The target is a DUF5615 domain-containing protein from the Bacteroidota/Chlorobiota group, or possibly one domain of it. Its binding site combines a largely hydrophobic helical patch, neighbouring strands near the C-terminus, and charged residues around the edge.

Target sequence: MNFSFLVDVNLPKYFSFFNDQNFVFVSDINLQMSDTEIWNYALKNELVILTKDTDFYNRFLVAENAPKIIYFQLGNCTLKQLHLYFNDNWDKIQSEIKNSKLIIAKENHIECIC

The starting design is a 92-residue minibinder: NNNEWPRKLSLEETVRFFIDMADQQLDKMTEMMERGERASEKDVEQYEGLVRKSRKYFAEVENEELKRRLAESKKKREKARKLFEGQGIKLQ

The predicted pose of the binder on its target:
């Protein structure tokens, strides 16, 4: 099954890798959504959260019932650097999400927790 | 680097990951309390959740190093109990 994604506000919206109907943007739903509202929306709609926010990572670690999360732990990077990162890694990340509950995407390696 | 992976953590690595995360959270709270700051309910809940996760995954392994590591973590928790009690917080 193809996965659909909920893109948090800390990732770019107009981004070539997020350019199809599988991407839902938090900014399109409600700019004022709390992290709890985003979490519950993802659970209800079976969306994989894409985020750079540590809050979703911390919530995942202790939750009994969680959406799948891809957590980008990349530090401060330019849009160009982010594009290069996705060019190298996005296909691998997408292929692993069906078998992972959490993907931690770092500059030098990517870890998957099942 | 990126070509070596993605890497799936083994069950033993996952156990160690959660034990380490729980101990780091405990260290954070202990340092705060020793400075006279209050450990928040959110921080305590995060810690207890990490402990529950570490024990859940640990139940699935037979590993002497991890057994010792978990015992060390439990001792650290017990040493910190007085600080929590001093703030009216009862660890489960």
């Amino acid at each position: 099954m193809n996965f659909s994604f909920l893109v948090d506000v800390n990732l770019p919206k107009y981004f070539s890798f997020f350019n199809d109907q599988n991407f839902v943007f938090v900014s399109d739903i409600n700019l004022q959504m709390s992290d709890t509202e985003i979490w519950n929306y993802a659970l209800k709609n079976e969306l994989v959260i894409l985020t750079k926010d540590t809050d979703f990572y911390n919530r995942f670690l202790v939750a009994e019932n969680a959406p799948k999360i891809i957590y980008f732990q990349l530090g401060n990077c330019t849009l160009k650097q982010l594009h290069l990162y996705f060019n190298d890694n996005w296909d691998k990340i997408q292929s692993e999400i069906k078998n992972s509950k959490l993907i931690i995407a770092k500059e030098n390696h990517i870890e998957c927790i099942c | 680097n990126n070509n070596e992976w993605p890497r799936k953590l083994s069950l033993e690595e996952t156990v160690r990951f959660f034990i380490d995360m729980a101990d780091q959270q405990l260290d954070k709270m202990t340092e705060m309390m020793e400075r006279g700051e209050r450990a928040s309910e959110k921080d305590v809940e995060q810690y207890e959740g990490l402990v529950r996760k570490s024990r859940k995954y640990f139940a699935e392994v037979e590993n002497e190093e991890l057994k010792r590591r978990l015992a060390e973590s439990k001792k650290k928790r017990e040493k910190a109990r007085k600080l929590f009690e001093g703030q009216g917080i009862k660890l489960q």

Every structure and binding outcome described here is a computational prediction, not a measurement. Each mutant carries one replacement in the binder and is compared with the parent sequence, meaning the best design up to that point.

## Position 49: tyrosine

What does G49Y do in the binder's second helix?

Result: Predicted affinity falls sharply. Binder Gly49 only grazes target Val62, and with tyrosine there the complex cannot be modelled reliably. The helix may lie too close to the target to accommodate a large ring.

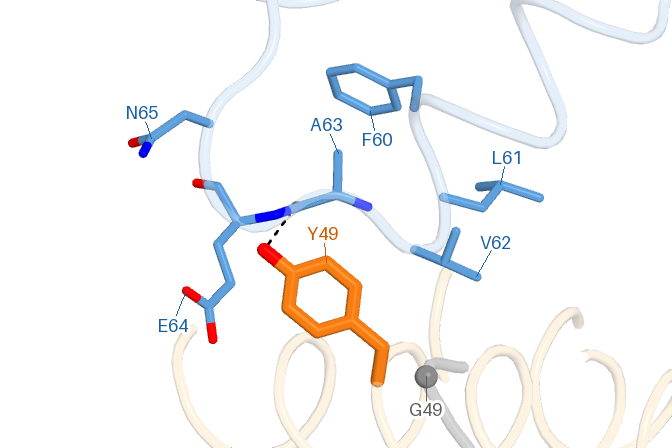
G49Y beside target residues Phe60 through Asn65, with the old side chain gray, the new one orange and the target's residues blue. Here and below, any dashes link polar atoms that lie close in one sampled model; the description keeps to bonds found in a majority of the models.

## Position 17: lysine

How does F17K, in the first helix, affect binding?

Result: It is predicted to diminish binding greatly. Binder Phe17 rests against target Leu61 and Ile113, bridging the helical patch and a strand. The mutant finds no dependable binding arrangement, probably because a charged side chain is costly to bury between these hydrophobic residues.

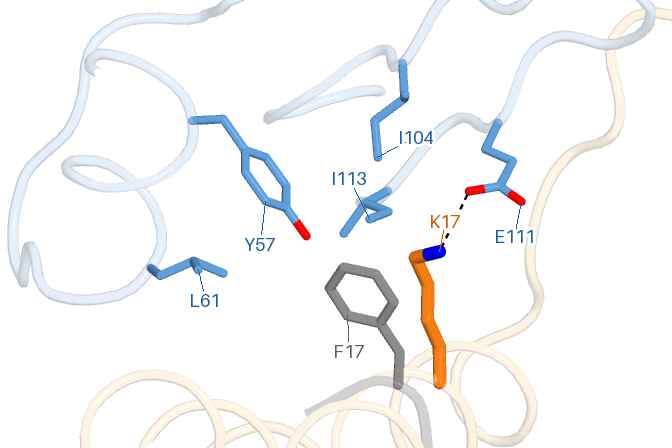
F17K with target Tyr57, Leu61, Ile104, Glu111 and Ile113.

## Position 42: serine

What happens with K42S in the second helix?

Result: Predicted affinity drops steeply. Binder Lys42 forms a salt bridge with target Asp55, whereas the mutant's placement is uncertain. Serine is short and uncharged, so the loss of that pairing is a plausible cause.

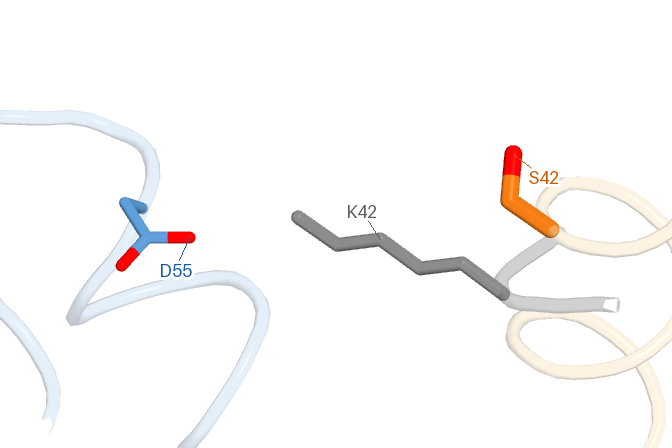
K42S and target Asp55.

## Position 7: methionine

How does R7M fare in the binder's N-terminal loop?

Result: This replacement is predicted to diminish binding. Like Arg7, binder Met7 makes backbone hydrogen bonds with target Ile110 and Cys112. Nearby, binder Trp5 gains contact with target Asn108, while binder Pro6 loses contact with target Lys92. These shifts do not clearly explain the decline, though arginine's charge may suit the neighbourhood of target Glu111.

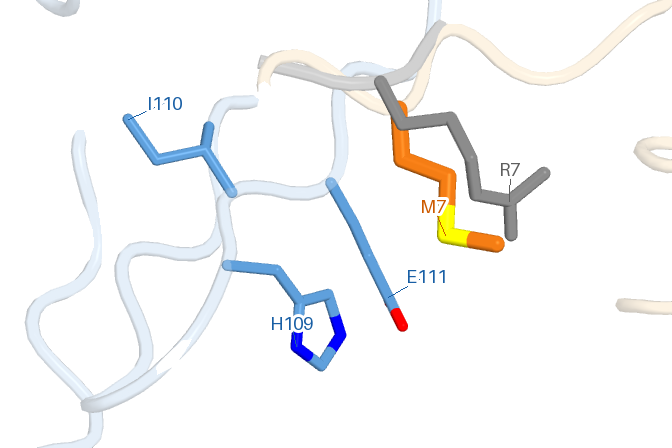
R7M alongside target His109, Ile110 and Glu111.

## Position 8: tyrosine

What is the effect of K8Y, one residue further along?

Result: A large fall in affinity is predicted. Binder Lys8 makes a salt bridge with target Glu96, and the tyrosine mutant has no well-defined bound position. A neutral ring cannot supply the same electrostatic attraction, and its bulk may also fit poorly.

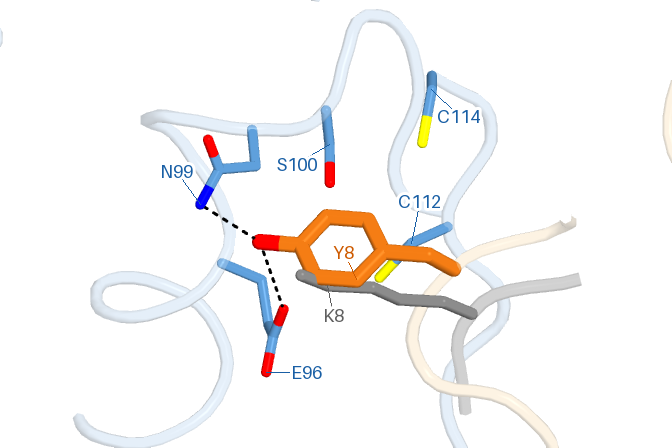
K8Y with target Glu96, Asn99, Ser100, Cys112 and Cys114.

## Position 8: leucine

And what about K8L at the same position?

Result: Predicted affinity again falls a long way. No reliable complex emerges once leucine replaces the lysine that pairs with target Glu96. Since both an aromatic and an aliphatic replacement fare badly, lysine's charge or flexible reach probably matters here.

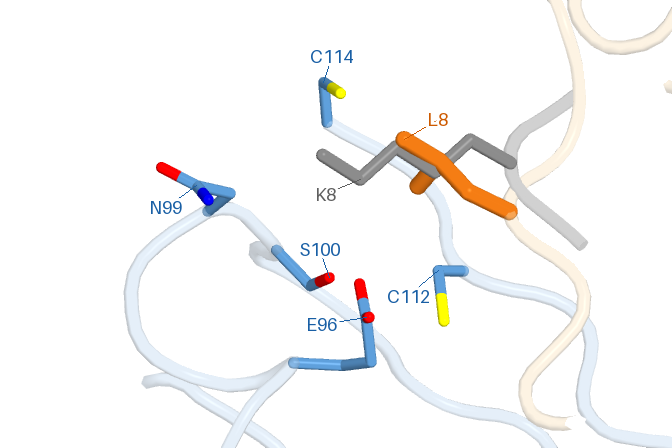
K8L with target Glu96, Asn99, Ser100, Cys112 and Cys114.

## Position 57: lysine

What does Y57K do in the second helix?

Result: Predicted binding is essentially unchanged, and the parent sequence is retained. Binder Tyr57 merely brushes target Cys114, as does the new lysine. The ring appears to contribute little at this edge of the interface.

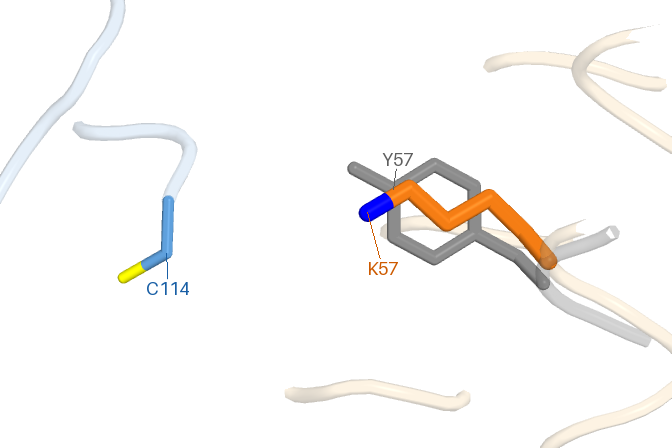
Y57K near target Cys114.

## Position 18: arginine

How does the first helix respond to F18R?

Result: The replacement is predicted to diminish binding severely. Binder Phe18 lies against target Leu61, but the arginine mutant cannot be placed with confidence. As at position 17, a charged group is probably a poor match for this hydrophobic surface.

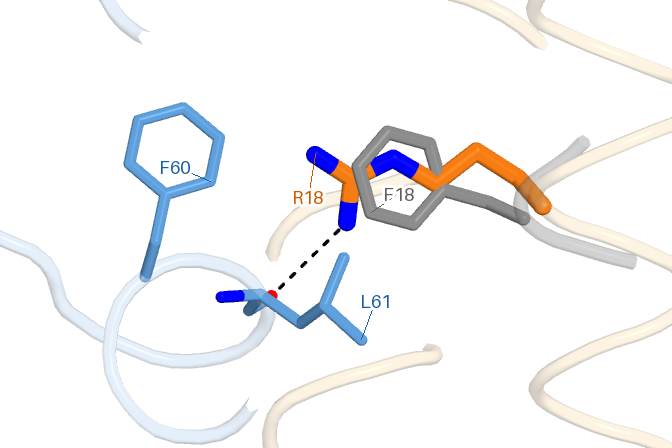
F18R with target Phe60 and Leu61.

## Position 9: valine

What follows from L9V in the N-terminal loop?

Result: Predicted affinity falls markedly. Binder Leu9 presses against target Glu111 and forms a backbone hydrogen bond with target Cys112. With valine, the binding mode is unresolved. Valine is also hydrophobic, but it is shorter and branches closer to the backbone, so reach and shape may be decisive.

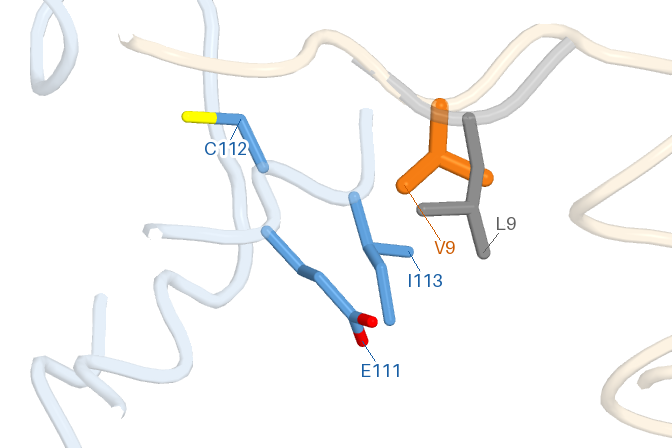
L9V beside target Glu111, Cys112 and Ile113.

## Position 50: isoleucine

What does L50I change in the second helix?

Result: Predicted affinity rises, and this mutant becomes the parent sequence. Binder Leu50 contacts target Leu61 and Val62, whereas Ile50 keeps only Leu61. Binder Lys53 also loses its hydrogen bond to the backbone of target Leu61.

In exchange, binder Phe17 meets target Tyr57, binder Lys8 settles against target Glu96, and binder Lys56 forms a salt bridge with target Glu64. The different branching may let the whole binder sit more favorably.

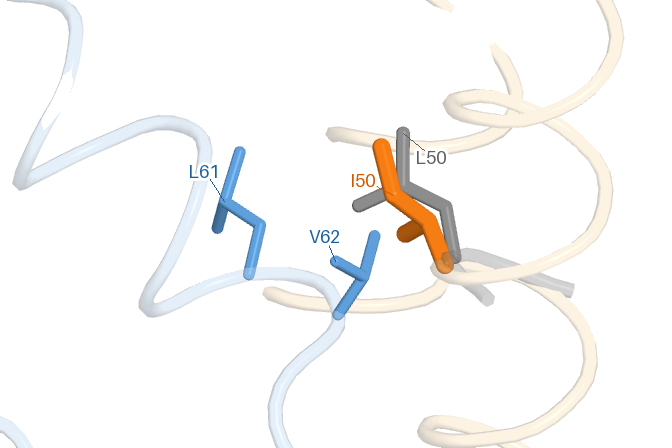
L50I with target Leu61 and Val62.

## Position 14: leucine

How does T14L, in the first helix, compare with the new parent sequence?

Result: It is predicted to diminish binding considerably. Binder Thr14 makes only glancing contact with target Ile113, and leucine leaves the complex without a trustworthy model. A larger, wholly nonpolar side chain may not fit here, even beside a hydrophobic target residue.

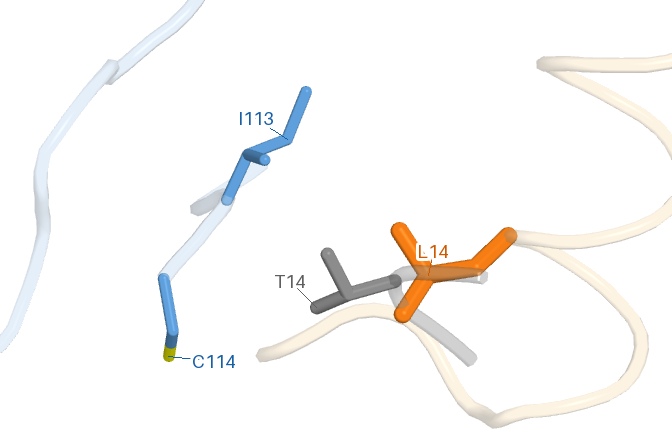
T14L near target Ile113 and Cys114.

## Position 57: proline

What happens with Y57P?

Result: Predicted affinity plunges. In the current parent sequence, binder Tyr57 hydrogen-bonds to target Lys101, while the mutant has no convincing bound arrangement. Lysine was tolerated here earlier, so the likelier problem is proline itself, which lacks a backbone NH and tends to disrupt helices.

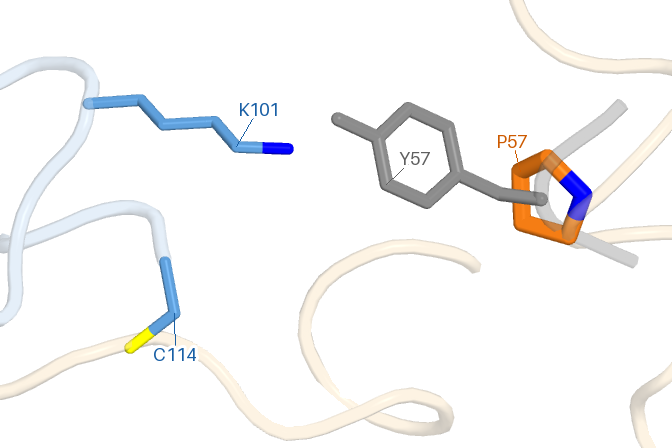
Y57P laid onto the earlier design's pose, with target Lys101 and Cys114.

## Position 5: lysine

What is the outcome of W5K near the binder's N-terminus?

Result: It is predicted to boost binding and is carried forward with L50I. Binder Trp5 lies against target Asn108, His109 and Ile110, yet Lys5 has no lasting contact with the target. The contacts therefore do not explain the gain. Possibly a flexible, charged residue suits this loop better than a bulky ring.

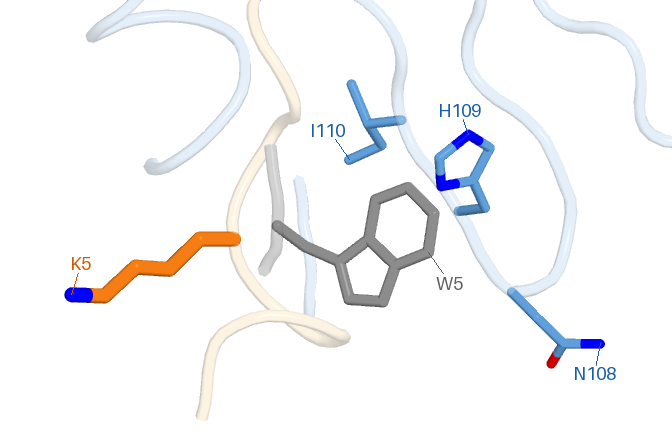
W5K with target Asn108, His109 and Ile110.

## Position 14: isoleucine

How does T14I behave?

Result: Predicted affinity falls substantially. Binder Ile14 sits against target Ile113, which threonine hardly reaches, and binder Lys53 gains contact with target Leu61. However, the salt bridge between binder Lys56 and target Glu64 disappears. Together with T14L, this suggests that extra hydrophobic bulk at position 14 disturbs the wider fit.

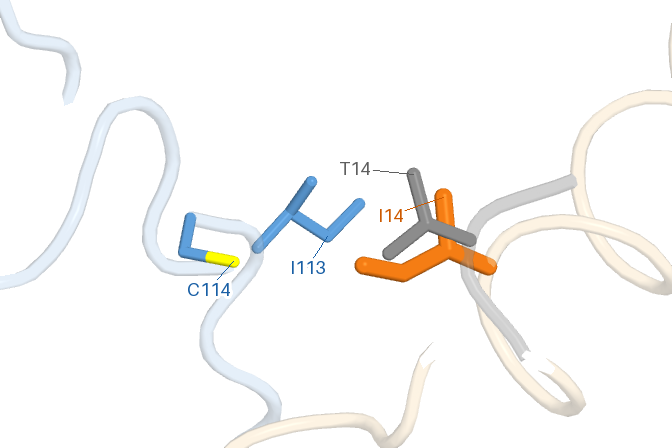
T14I near target Ile113 and Cys114.

## Position 53: isoleucine

What does K53I do in the second helix?

Result: Predicted affinity holds about level, so the replacement is not adopted. In the parent sequence, binder Lys53 hydrogen-bonds to the backbone of target Phe60 and Ala63 and leans on Val62. Isoleucine keeps only the Val62 contact. Meanwhile, binder Arg52 gains a hydrogen bond to that valine's backbone and a salt bridge with target Glu64, which may compensate.

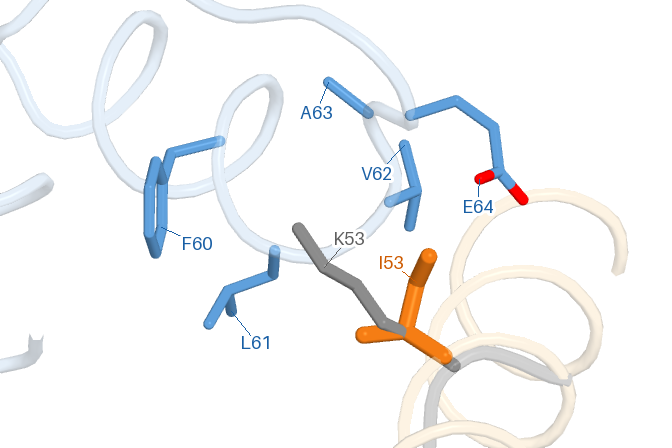
K53I beside target Phe60, Leu61, Val62, Ala63 and Glu64.

## Position 57: methionine

How does Y57M fare?

Result: This replacement is predicted to boost binding and joins the parent sequence. Binder Tyr57 now only skims target Lys101 and Cys114, and Met57 makes no persistent target contact. Binder Lys8 loses its salt bridge with target Glu96 but remains against it. These changes do not account for the gain. Methionine may suit the binder's own helix and internal packing better than the other residues tried here.

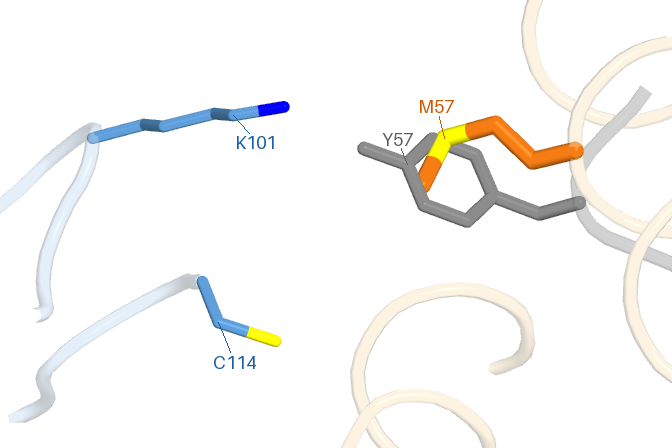
Y57M with target Lys101 and Cys114.

## The final design

The best design overall is W5K+L50I+Y57M. Its predicted binding is much stronger than that of the starting design, and its interface is modelled with confidence.

Final sequence: NNNEKPRKLSLEETVRFFIDMADQQLDKMTEMMERGERASEKDVEQYEGIVRKSRKMFAEVENEELKRRLAESKKKREKARKLFEGQGIKLQ

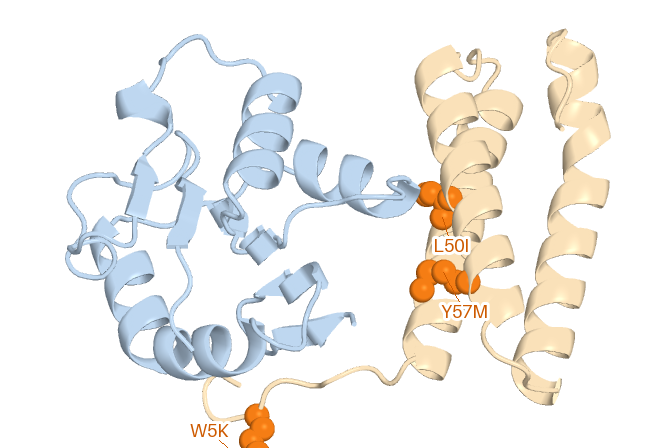
The whole final complex, with the target pale blue, the binder pale orange and the side chains that differ from the start as orange spheres.

## What does this target want from a binder?

The predictions favor a hydrophobic centre around target Leu61, formed by binder Phe17, Phe18, Met21 and Ile50. Phe17 also reaches target Tyr57, Ile104 and Ile113, while Phe18 reaches target Phe60. Beside this centre, binder Gln46 hydrogen-bonds to the backbone of target Asn58, and binder Lys53, which can give way to isoleucine, does so with target Phe60 and Ala63.

They also favor a loop running along the target's last strand, with backbone hydrogen bonds from binder Arg7 and Leu9 to target Ile110 and Cys112, and binder Pro6 against target Lys92, Glu96 and Ile110. Arginine is preferred at binder position 7, leucine at 9, and lysine at 8 and 42, although the lysines' starting salt bridges do not feature in the final interface. At binder positions 5 and 57, lysine and methionine are favored over aromatic residues despite making no steady target contact.

The changes to avoid, according to these predictions, are positive charges at binder positions 17 and 18, a bulky ring at 49, larger hydrophobic residues at 14, and proline at 57.